How can a small protein grip a surface where exposed backbone and hydrophobic side chains lie interleaved with charged groups? Covering the greasy parts releases water, but each polar group buried along the way needs a new partner. That is the problem posed by this site on a bacterial phosphoserine phosphatase, approached here with a minibinder of 66 residues.

The target sequence: MSRLDAVIFDLDGTLVRYHGVEFESSWGALAVAAGVSERSQELFREYFARKDAYAEWVAKEAKLLEGVCVAHICKRIFPPPYAQGVMRAVQQLKGLYTLGILSSGVDLVADRVASDLGLDFAWANRLLVSKGCFTGVSKTVVGLWSKGQVLETLAQEHGLALDRICFVGDNVNDLPALERVGLAIAANPKDDRLREVADHVIDDFALLPGLIRQYEAASLAA

The starting binder: MKVDISKVKQISEEEYIELMKKDAKFVNLKIVRLADNLTIKFYRLDGELYSTVDDGDNYYYYKIEE

Predicted structure:
């Protein structure tokens, strides 16, 4: 009689935390590692407020990386800076729930994190690689401001019901997803609005399995 | 995920890139880590099943007939 079937995580600022990195995202991490941070910041300033232009923004970020050796990037950005308690928490949830990532960040990082943690899937934006280098070609999968709608699509594609999903996020672009799920968790939130929307706030993922257990037990009491 | 090996056909990297350039619906399905440096990713492009194998040195691309 489980109340949940899945736990879906945001990536940047949630599973991984970029302390001391100019950008707080996998886009920023790649840009710094590739030596194009200034150009990437200019794109951020141009596109952040343009909610209808994320695919254009992704394409331009990808173009900055054209010809960059993927191995060169990986040496600089991996292992990812996991948030406190992530590895332990995920190990306790494996086998009990479907586990996935929903991120407006970059597939290189999302896929590495999913592999490291043994998650079932990762939805992120795709930067195509050929002969070990970024091609400058991209495919947008997850818009920055469309996570609510993308979560609905993700749920449909994976046979999940929104009210049976636990979503974990950290920032305002996660609000649409947090508002749609059965259990909403704010991890190290960047904005007070997440504290208002979320069912719980954590700063250590070690707390997450216990919060899920409490949620499951509350159903039994009803 | 269970895959009938007889229905797996390798495609070239060029074919993969041309498929990804299309305005096609991409759906991540599963990531399987078989070793520290061996990962298989399963996904759909417009409903057709594909996989990518990363062996730490190279990428290999496959279309999987269902």
């Amino acid at each position: 009689m489980s109340r949940l079937d899945a736990v879906i995580f945001d990536l940047d600022g949630t599973l991984v935390r970029y302390h001391g990195v100019e950008f707080e995202s996998s886009w920023g991490a790649l840009a710094v590692a590739a030596g194009v941070s200034e150009r990437s910041q200019e794109l951020f300033r141009e596109y952040f407020a343009r909610k209808d232009a994320y695919a254009e923004w992704v394409a331009k970020e990808a173009k900055l990386l054209e010809g960059v050796c993927v191995a060169h990037i990986c040496k600089r950005i991996f292992p990812p800076p996991y948030a406190q308690g992530v590895m332990r928490a995920v190990q306790q949830l494996k086998g009990l729930y479907t586990l996935g990532i929903l991120s407006s960040g970059v597939d290189l990082v999302a896929d590495r994190v999913a592999s490291d943690l043994g998650l079932d899937f990762a939805w992120a934006n795709r930067l195509l690689v050929s002969k070990g280098c970024f091609t400058g070609v991209s495919k947008t999968v997850v818009g920055l401001w469309s996570k609510g709608q993308v979560l609905e699509t993700l749920a449909q594609e994976h046979g999940l019901a929104l009210d049976r999903i636990c979503f974990v996020g950290d920032n305002v672009n996660d609000l649409p997803a947090l508002e749609r799920v059965g259990l909403a968790i704010a991890a190290n939130p960047k904005d007070d609005r997440l504290r208002e929307v979320a069912d719980h706030v954590i700063d250590d993922f070690a707390l997450l399995p216990g919060l899920i257990r409490q949620y499951e037990a509350a159903s039994l009491a009803a | 995920m269970k895959v009938d090996i007889s229905k797996v056909k390798q495609i070239s990297e060029e074919e993969y890139i041309e498929l990804m350039k299309k305005d096609a619906k991409f759906v991540n399905l599963k990531i399987v880590r078989l070793a520290d440096n061996l990962t298989i990713k399963f996904y759909r492009l417009d409903g057709e099943l594909y996989s990518t194998v990363d062996d730490g040195d190279n990428y290999y691309y496959y279309k999987i007939e269902e």

All structures and outcomes here are computed, with each verdict resting on a prediction of the interface and none on an experiment.

In the starting model, the binder's first helix lies against the target's loop residues from Arg126 to Lys139, while its second strand runs alongside the target's Asp120 to Trp123. Below, residues numbered up to 66 are the binder's, and higher numbers are the target's. Each mutant is made from the running best, initially the starting binder, and compared with it.

Problem: What does K21M/K25R do, replacing lysines in the binder's first helix and the loop after it?

Solution: The mutant ranks worse. Lys21 had rested against the target's Val137, and Lys25 had formed a salt bridge with Glu157. The mutant cannot be placed reliably on the target, so its contacts are unknown and neither edit can be singled out.

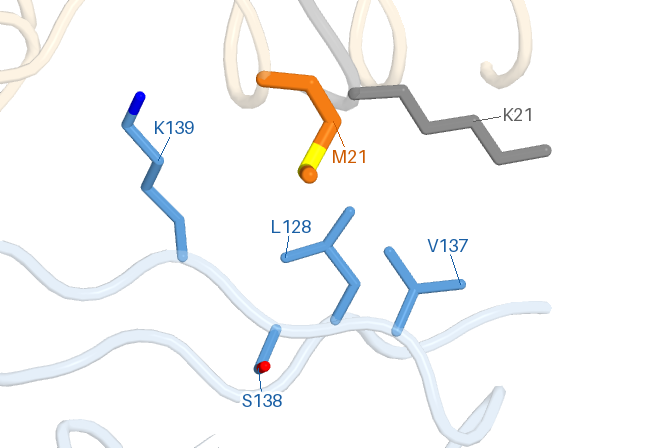
The K21M edit near target Leu128, Val137, Ser138 and Lys139, with the old side chain gray, the new one orange and the target's residues blue. Only one of the repeated predictions is pictured each time, with dashes for its possible hydrogen bonds; the text goes by what most predictions agree on, which may be fewer bonds.

Problem: How does the binder fare with F26Y/R33K, two conservative edits in its second strand?

Solution: It ranks far better and becomes the running best. Tyr26 keeps the phenylalanine's packing against the target's Arg126 and Lys139, reaches Val141 and adds a hydrogen bond to Arg126. Lys33 only grazes Ser115, giving up the arginine's hydrogen bond there and its salt bridge with Asp116. Elsewhere, Glu14 pairs with Lys131. The tyrosine, whose hydroxyl suits a polar neighbor, is a plausible source of the gain, but it is not tested alone.

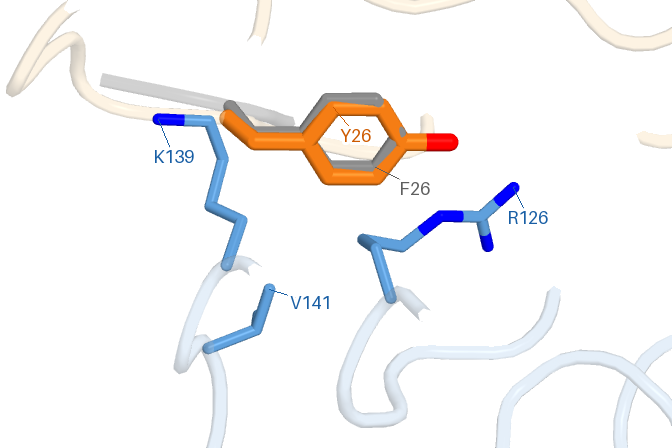
The F26Y edit with target Arg126, Lys139 and Val141.

Problem: What follows from K21R/I31V, which enlarges a helix side chain and trims one in the second strand?

Solution: The modelled interaction gets much weaker. Arg21 meets the target's Val137 as lysine did. Val31 retains the backbone hydrogen bond with Asp120, but packs against Ala114 instead of Phe121 and Ala122. The Glu14 and Lys25 salt bridges vanish, as does Ile17's contact with Leu128. Valine may be too short for this hydrophobic patch, though the arginine could share the blame.

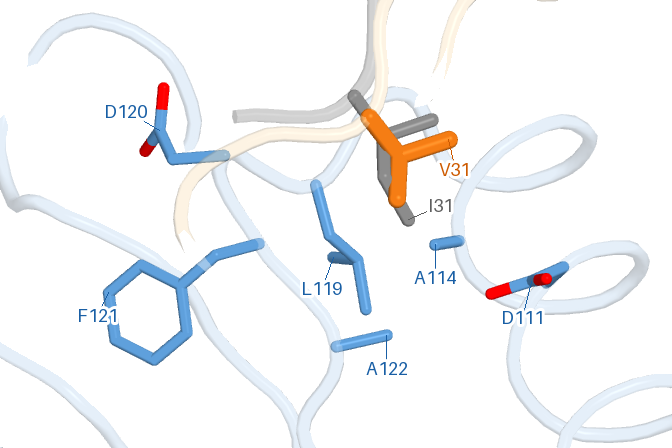
The I31V edit among target Asp111, Ala114, Leu119, Asp120, Phe121 and Ala122.

Problem: Does Y59R, exchanging an aromatic ring for a positive charge in the fifth strand, change the ranking?

Solution: The mutant scores above the running best and replaces it. Tyr59 had no persistent contact with the target, whereas Arg59 just reaches Val129. Arginine's long, flexible chain may help, but so light a touch hardly explains the gain. The salt bridge between Glu14 and Lys131 disappears, suggesting that it is dispensable.

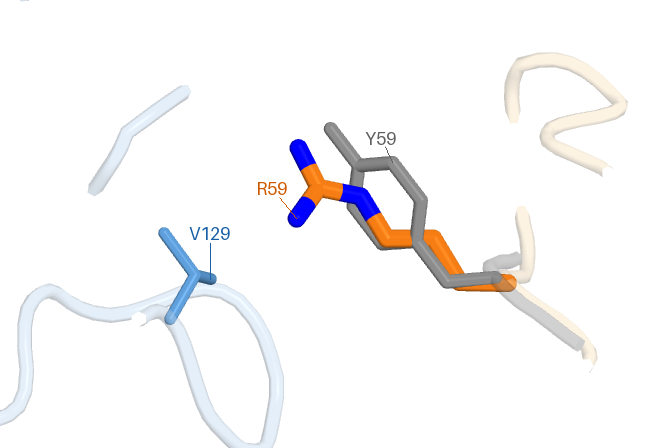
The Y59R edit beside target Val129.

Problem: What happens when V27L/K33I makes the second strand more hydrophobic?

Solution: The pair is strongly disfavored by the calculation. Leu27 lies against the target's Trp123 and Glu157, as valine did, and Ile33 settles against Ser115. New packing appears elsewhere, yet Glu13 loses its hydrogen bond to the Lys131 backbone, Lys25 its salt bridge with Glu157, and Ile31 its contact with Asp111. The extra packing may come at the expense of well-placed polar contacts.

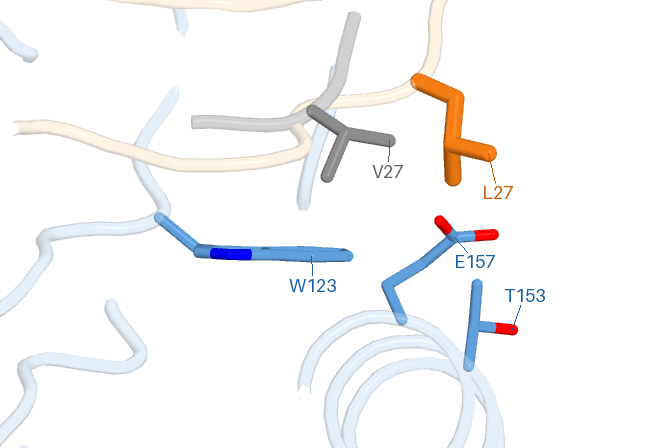
The V27L edit with target Trp123, Thr153 and Glu157.

Problem: How does N28I/R59W, placing hydrophobic side chains in the second and fifth strands, affect the complex?

Solution: It is predicted to destabilize the complex greatly. Ile28 keeps the backbone hydrogen bonds to the target's Trp123 and His158 and adds packing against Trp123, but cannot reproduce the asparagine side chain's hydrogen bond to the Ala122 backbone. Trp59 merely brushes Val70 and Val129. Covering a backbone group while removing its partner is a likely cost, although losing Arg59 may also matter.

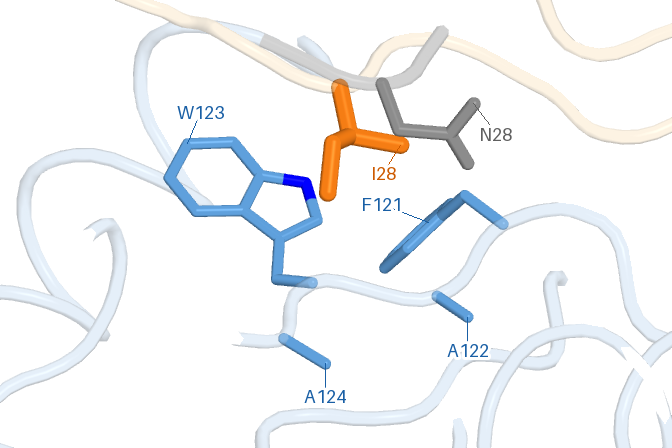
The N28I edit alongside target Phe121, Ala122, Trp123 and Ala124.

Problem: Where does K22E/L29Y rank, with a charge reversed in the helix and a ring added to the second strand?

Solution: It scores below the running best. Residue 22 bonds to the target's Lys139 through its backbone, so that link survives. Leu29 had only skimmed Asp120, Phe121 and His158, while Tyr29 packs against Glu157 and hydrogen-bonds to it. Meanwhile, Ile31 loses contact with Asp111. A new hydrogen bond need not pay off, perhaps because both partners must first shed water.

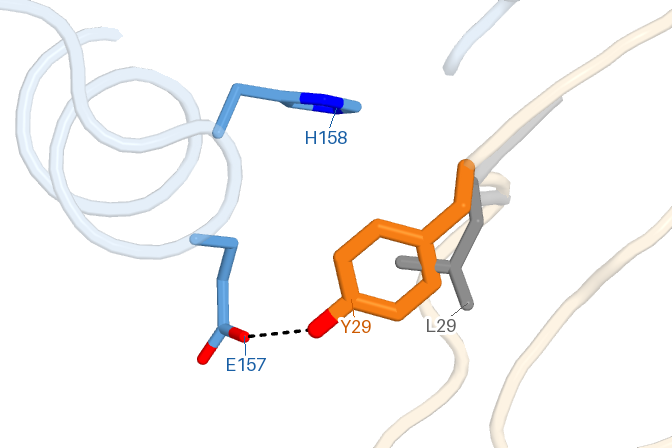
The L29Y edit near target Glu157 and His158.

Problem: What is the effect of L45T, a smaller and more polar side chain in the third strand?

Solution: This mutant ranks far worse. Leu45 had only a glancing contact with the target's Lys139, and Thr45 has no lasting one. However, the binder's Met20 also stops packing against Lys139. One inference is that leucine supports the helix from within the binder, holding Met20 in position.

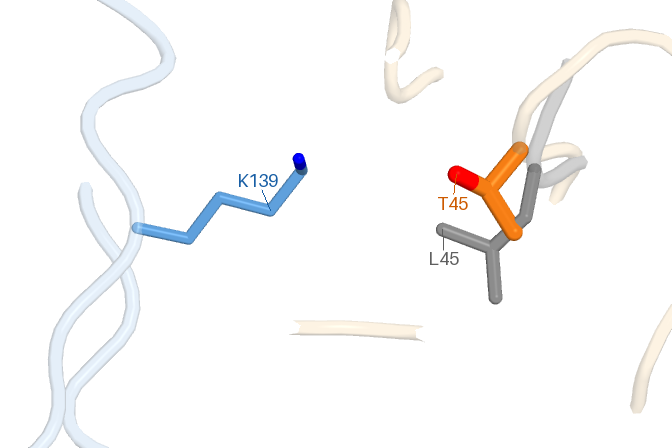
The L45T edit with target Lys139.

Problem: What comes of E13Y, which swaps an acid for an aromatic ring early in the helix?

Solution: The modelled interaction becomes far weaker. Glu13 had packed against the target's Ser130 and formed hydrogen bonds with it and with the Lys131 backbone. With tyrosine, no trustworthy arrangement of the complex emerges. A carboxylate can accept hydrogen bonds from neighboring donors at once, so it probably anchors this loop in a way the bulky phenol cannot.

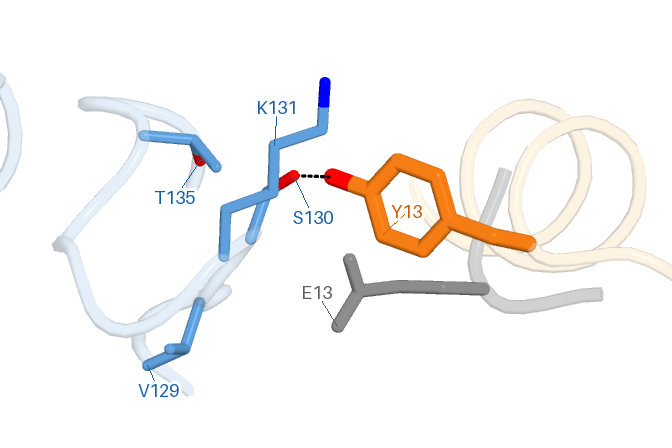
The E13Y edit near target Val129, Ser130, Lys131 and Thr135.

Problem: How does L29V, shortening a side chain in the second strand, compare?

Solution: The calculation disfavors it. Val29 makes the same faint contacts as leucine with the target's Asp120, Phe121 and His158. Asn28 gains packing against Trp123, but Ile31 parts from Asp111, as it did in the Tyr29 mutant. Position 29 may therefore influence how the strand sits, though its own contacts do not explain the result.

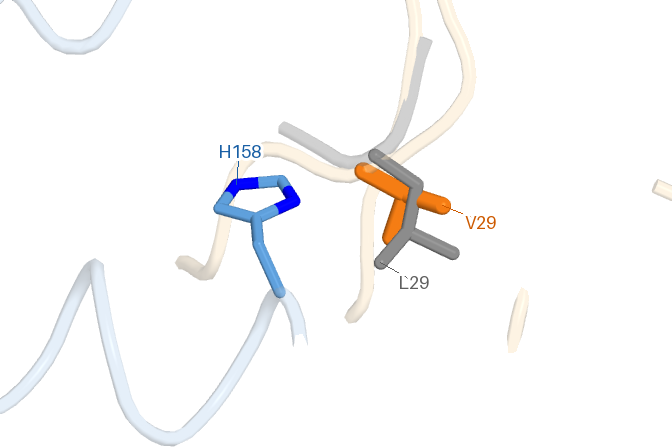
The L29V edit beside target His158.

Problem: What does E13R/K30P do, with arginine in the helix and proline in the second strand?

Solution: It scores far below the running best. The mutant's placement is too uncertain to read contacts from, but the edits remove both Glu13's carboxylate and the Lys30 charge that paired with the target's Asp120. Proline also lacks a backbone NH and tends to distort strands. Either edit could be responsible, although the result agrees with E13Y in pointing to glutamate at position 13.

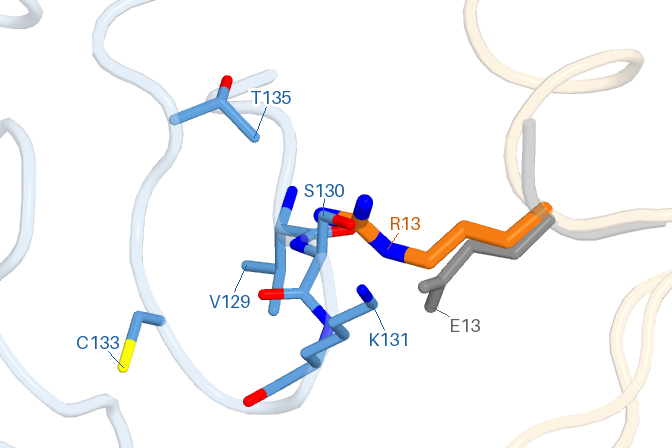
The E13R edit, laid onto the earlier design's pose, with target Val129, Ser130, Lys131, Cys133 and Thr135.

Problem: What happens when D23S/K41I removes charges from the loop after the helix and from the third strand?

Solution: The pair is predicted to stabilize the complex and is carried forward. Asp23 had no settled contact, but Ser23 hydrogen-bonds to the target's Lys139 through both backbone and side chain, replacing backbone bonds from Lys22 and Ala24. Lys41 had formed a salt bridge with Asp111 while sitting near the positive Arg126. Ile41 simply packs against Asp111. Relief of that repulsion, the serine's bonds, or both may account for the gain.

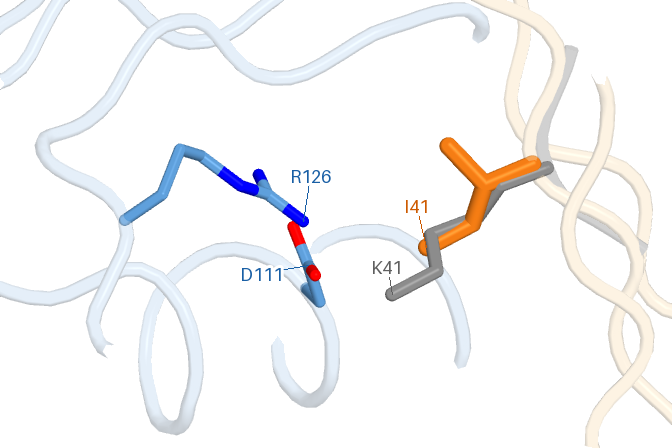
The K41I edit with target Asp111 and Arg126.

Problem: How does A24E/D57F, changing two of the binder's loops, affect the prediction?

Solution: The mutant ranks about the same, so the running best stays. Glu24 grazes the target's Lys139 just as alanine did, forming no salt bridge despite the opposite charges. Residue 57 has no consistent contact with the target as either aspartate or phenylalanine.

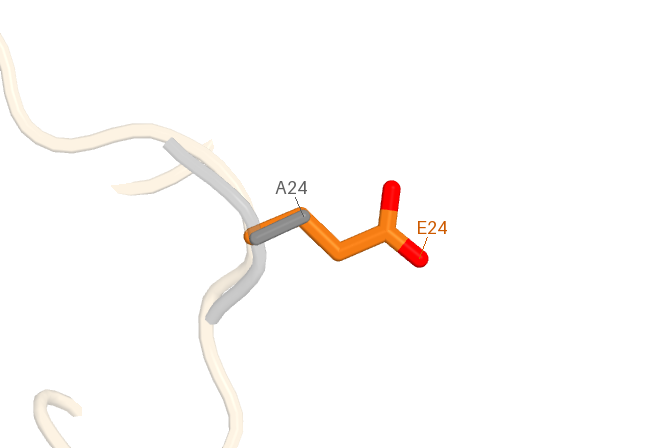
The A24E edit, with no target residue close enough to be drawn.

Problem: What about A24E/Y43H, pairing that loop glutamate with a smaller ring in the third strand?

Solution: The modelled interaction is essentially unchanged, and neither edit is kept. Glu24 again only brushes the target's Lys139, and neither ring at position 43 engages the target steadily. Asn28 gains packing against Phe121 while Tyr26 loses it against Lys139, shifts that may offset each other.

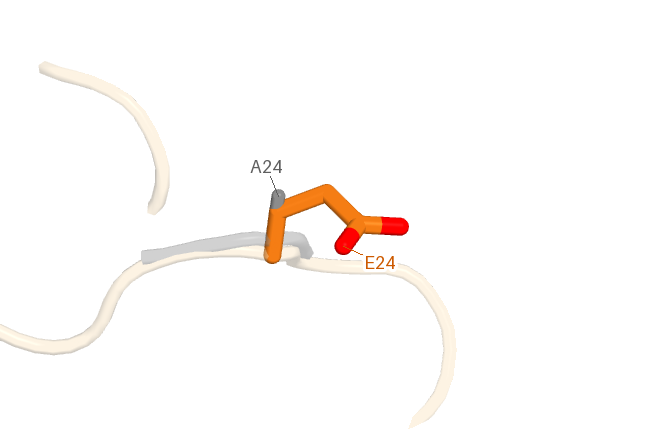
The A24E edit in this mutant, with no target residue near enough to show.

Problem: Where does S51A/D57F land, with less polar side chains in the fourth strand and a loop?

Solution: It scores level with the running best, which is retained. Neither position holds a contact with the target before or after. Ile17 regains packing against Leu128, without evident benefit.

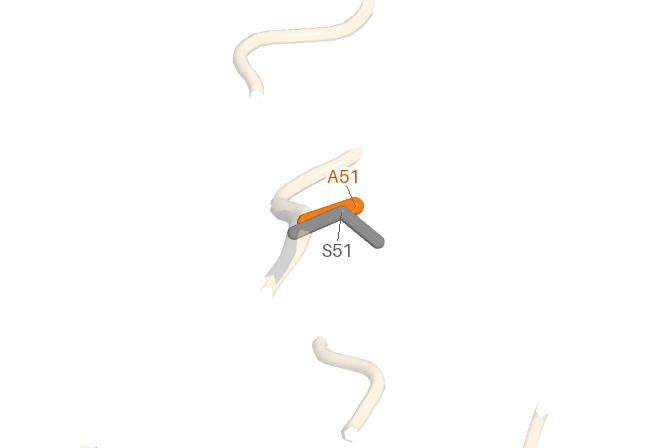
The S51A edit, with no target residue within drawing range.

Problem: What does E15K, a charge reversal in the first helix, bring?

Solution: The calculation neither favors nor disfavors it, and it is set aside. Neither glutamate nor lysine makes a sustained contact with the target here. The contrast with Glu13 suggests that where a side chain points matters more than membership in an interface helix.

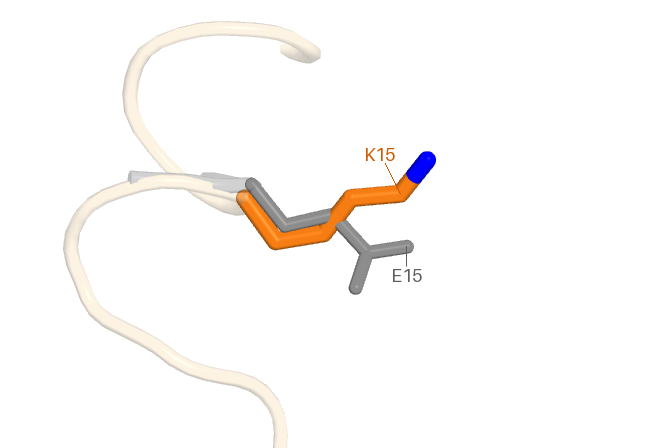
The E15K edit, with no target residue close enough to appear.

Problem: How does Y43H/D57F fare, combining the third-strand histidine with the loop phenylalanine?

Solution: The predicted stability of the complex stays about the same, and the pair is not adopted. Both positions still lack a regular partner on the target, consistent with the other mutants carrying these edits.

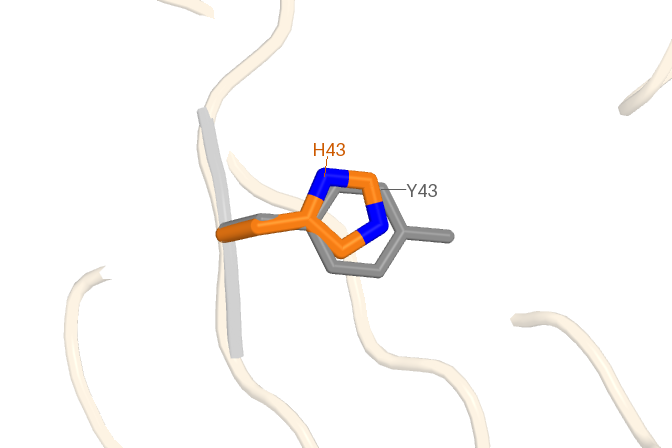
The Y43H edit, with no target residue near enough to be drawn.

The best design overall carries D23S/F26Y/R33K/K41I/Y59R. It ranks far better than the starting binder, and its interface is predicted with confidence.

Its sequence: MKVDISKVKQISEEEYIELMKKSAKYVNLKIVKLADNLTIIFYRLDGELYSTVDDGDNRYYYKIEE

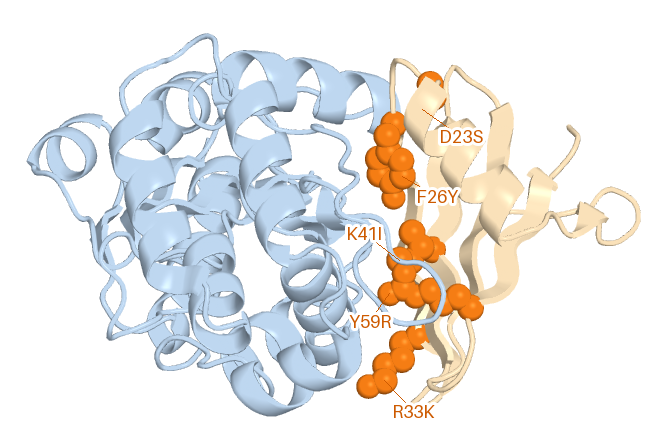
The whole final complex, with the target pale blue, the binder pale orange and the side chains that differ from the start as orange spheres.

The predictions favor a binder that pairs a strand with the target's exposed backbone while a helix holds the neighboring loop. Along the strand, they favor asparagine at 28 to bond with the target's Ala122 backbone, isoleucine at 31 to cover Phe121 and Ala122, and compact valine at 27 against Trp123. Lysines at 25 and 30 meet the acids Glu157 and Asp120. Tyrosine at 26 lies against Arg126, Lys139 and Val141, although its hydrogen bond to Arg126 is absent from the final model. These preferences come from paired edits, so each remains tentative.

Single edits give firmer support to glutamate at 13 for the target's Ser130 and Lys131, arginine at 59, which ends up packed against Val129, and leucines at 29 and 45 despite their light contacts. The best model also has long side chains at 20 and 21 lying across the target's loop, a small hydroxyl at 23 for Lys139, and an uncharged side chain at 41 near Asp111 and Arg126.

The predictions argue against replacing Glu13, shrinking those leucines, or trading well-placed polar contacts for hydrophobic bulk. They are indifferent to the edits tried at 15, 24, 43, 51 and 57, where the binder has little or no contact with the target.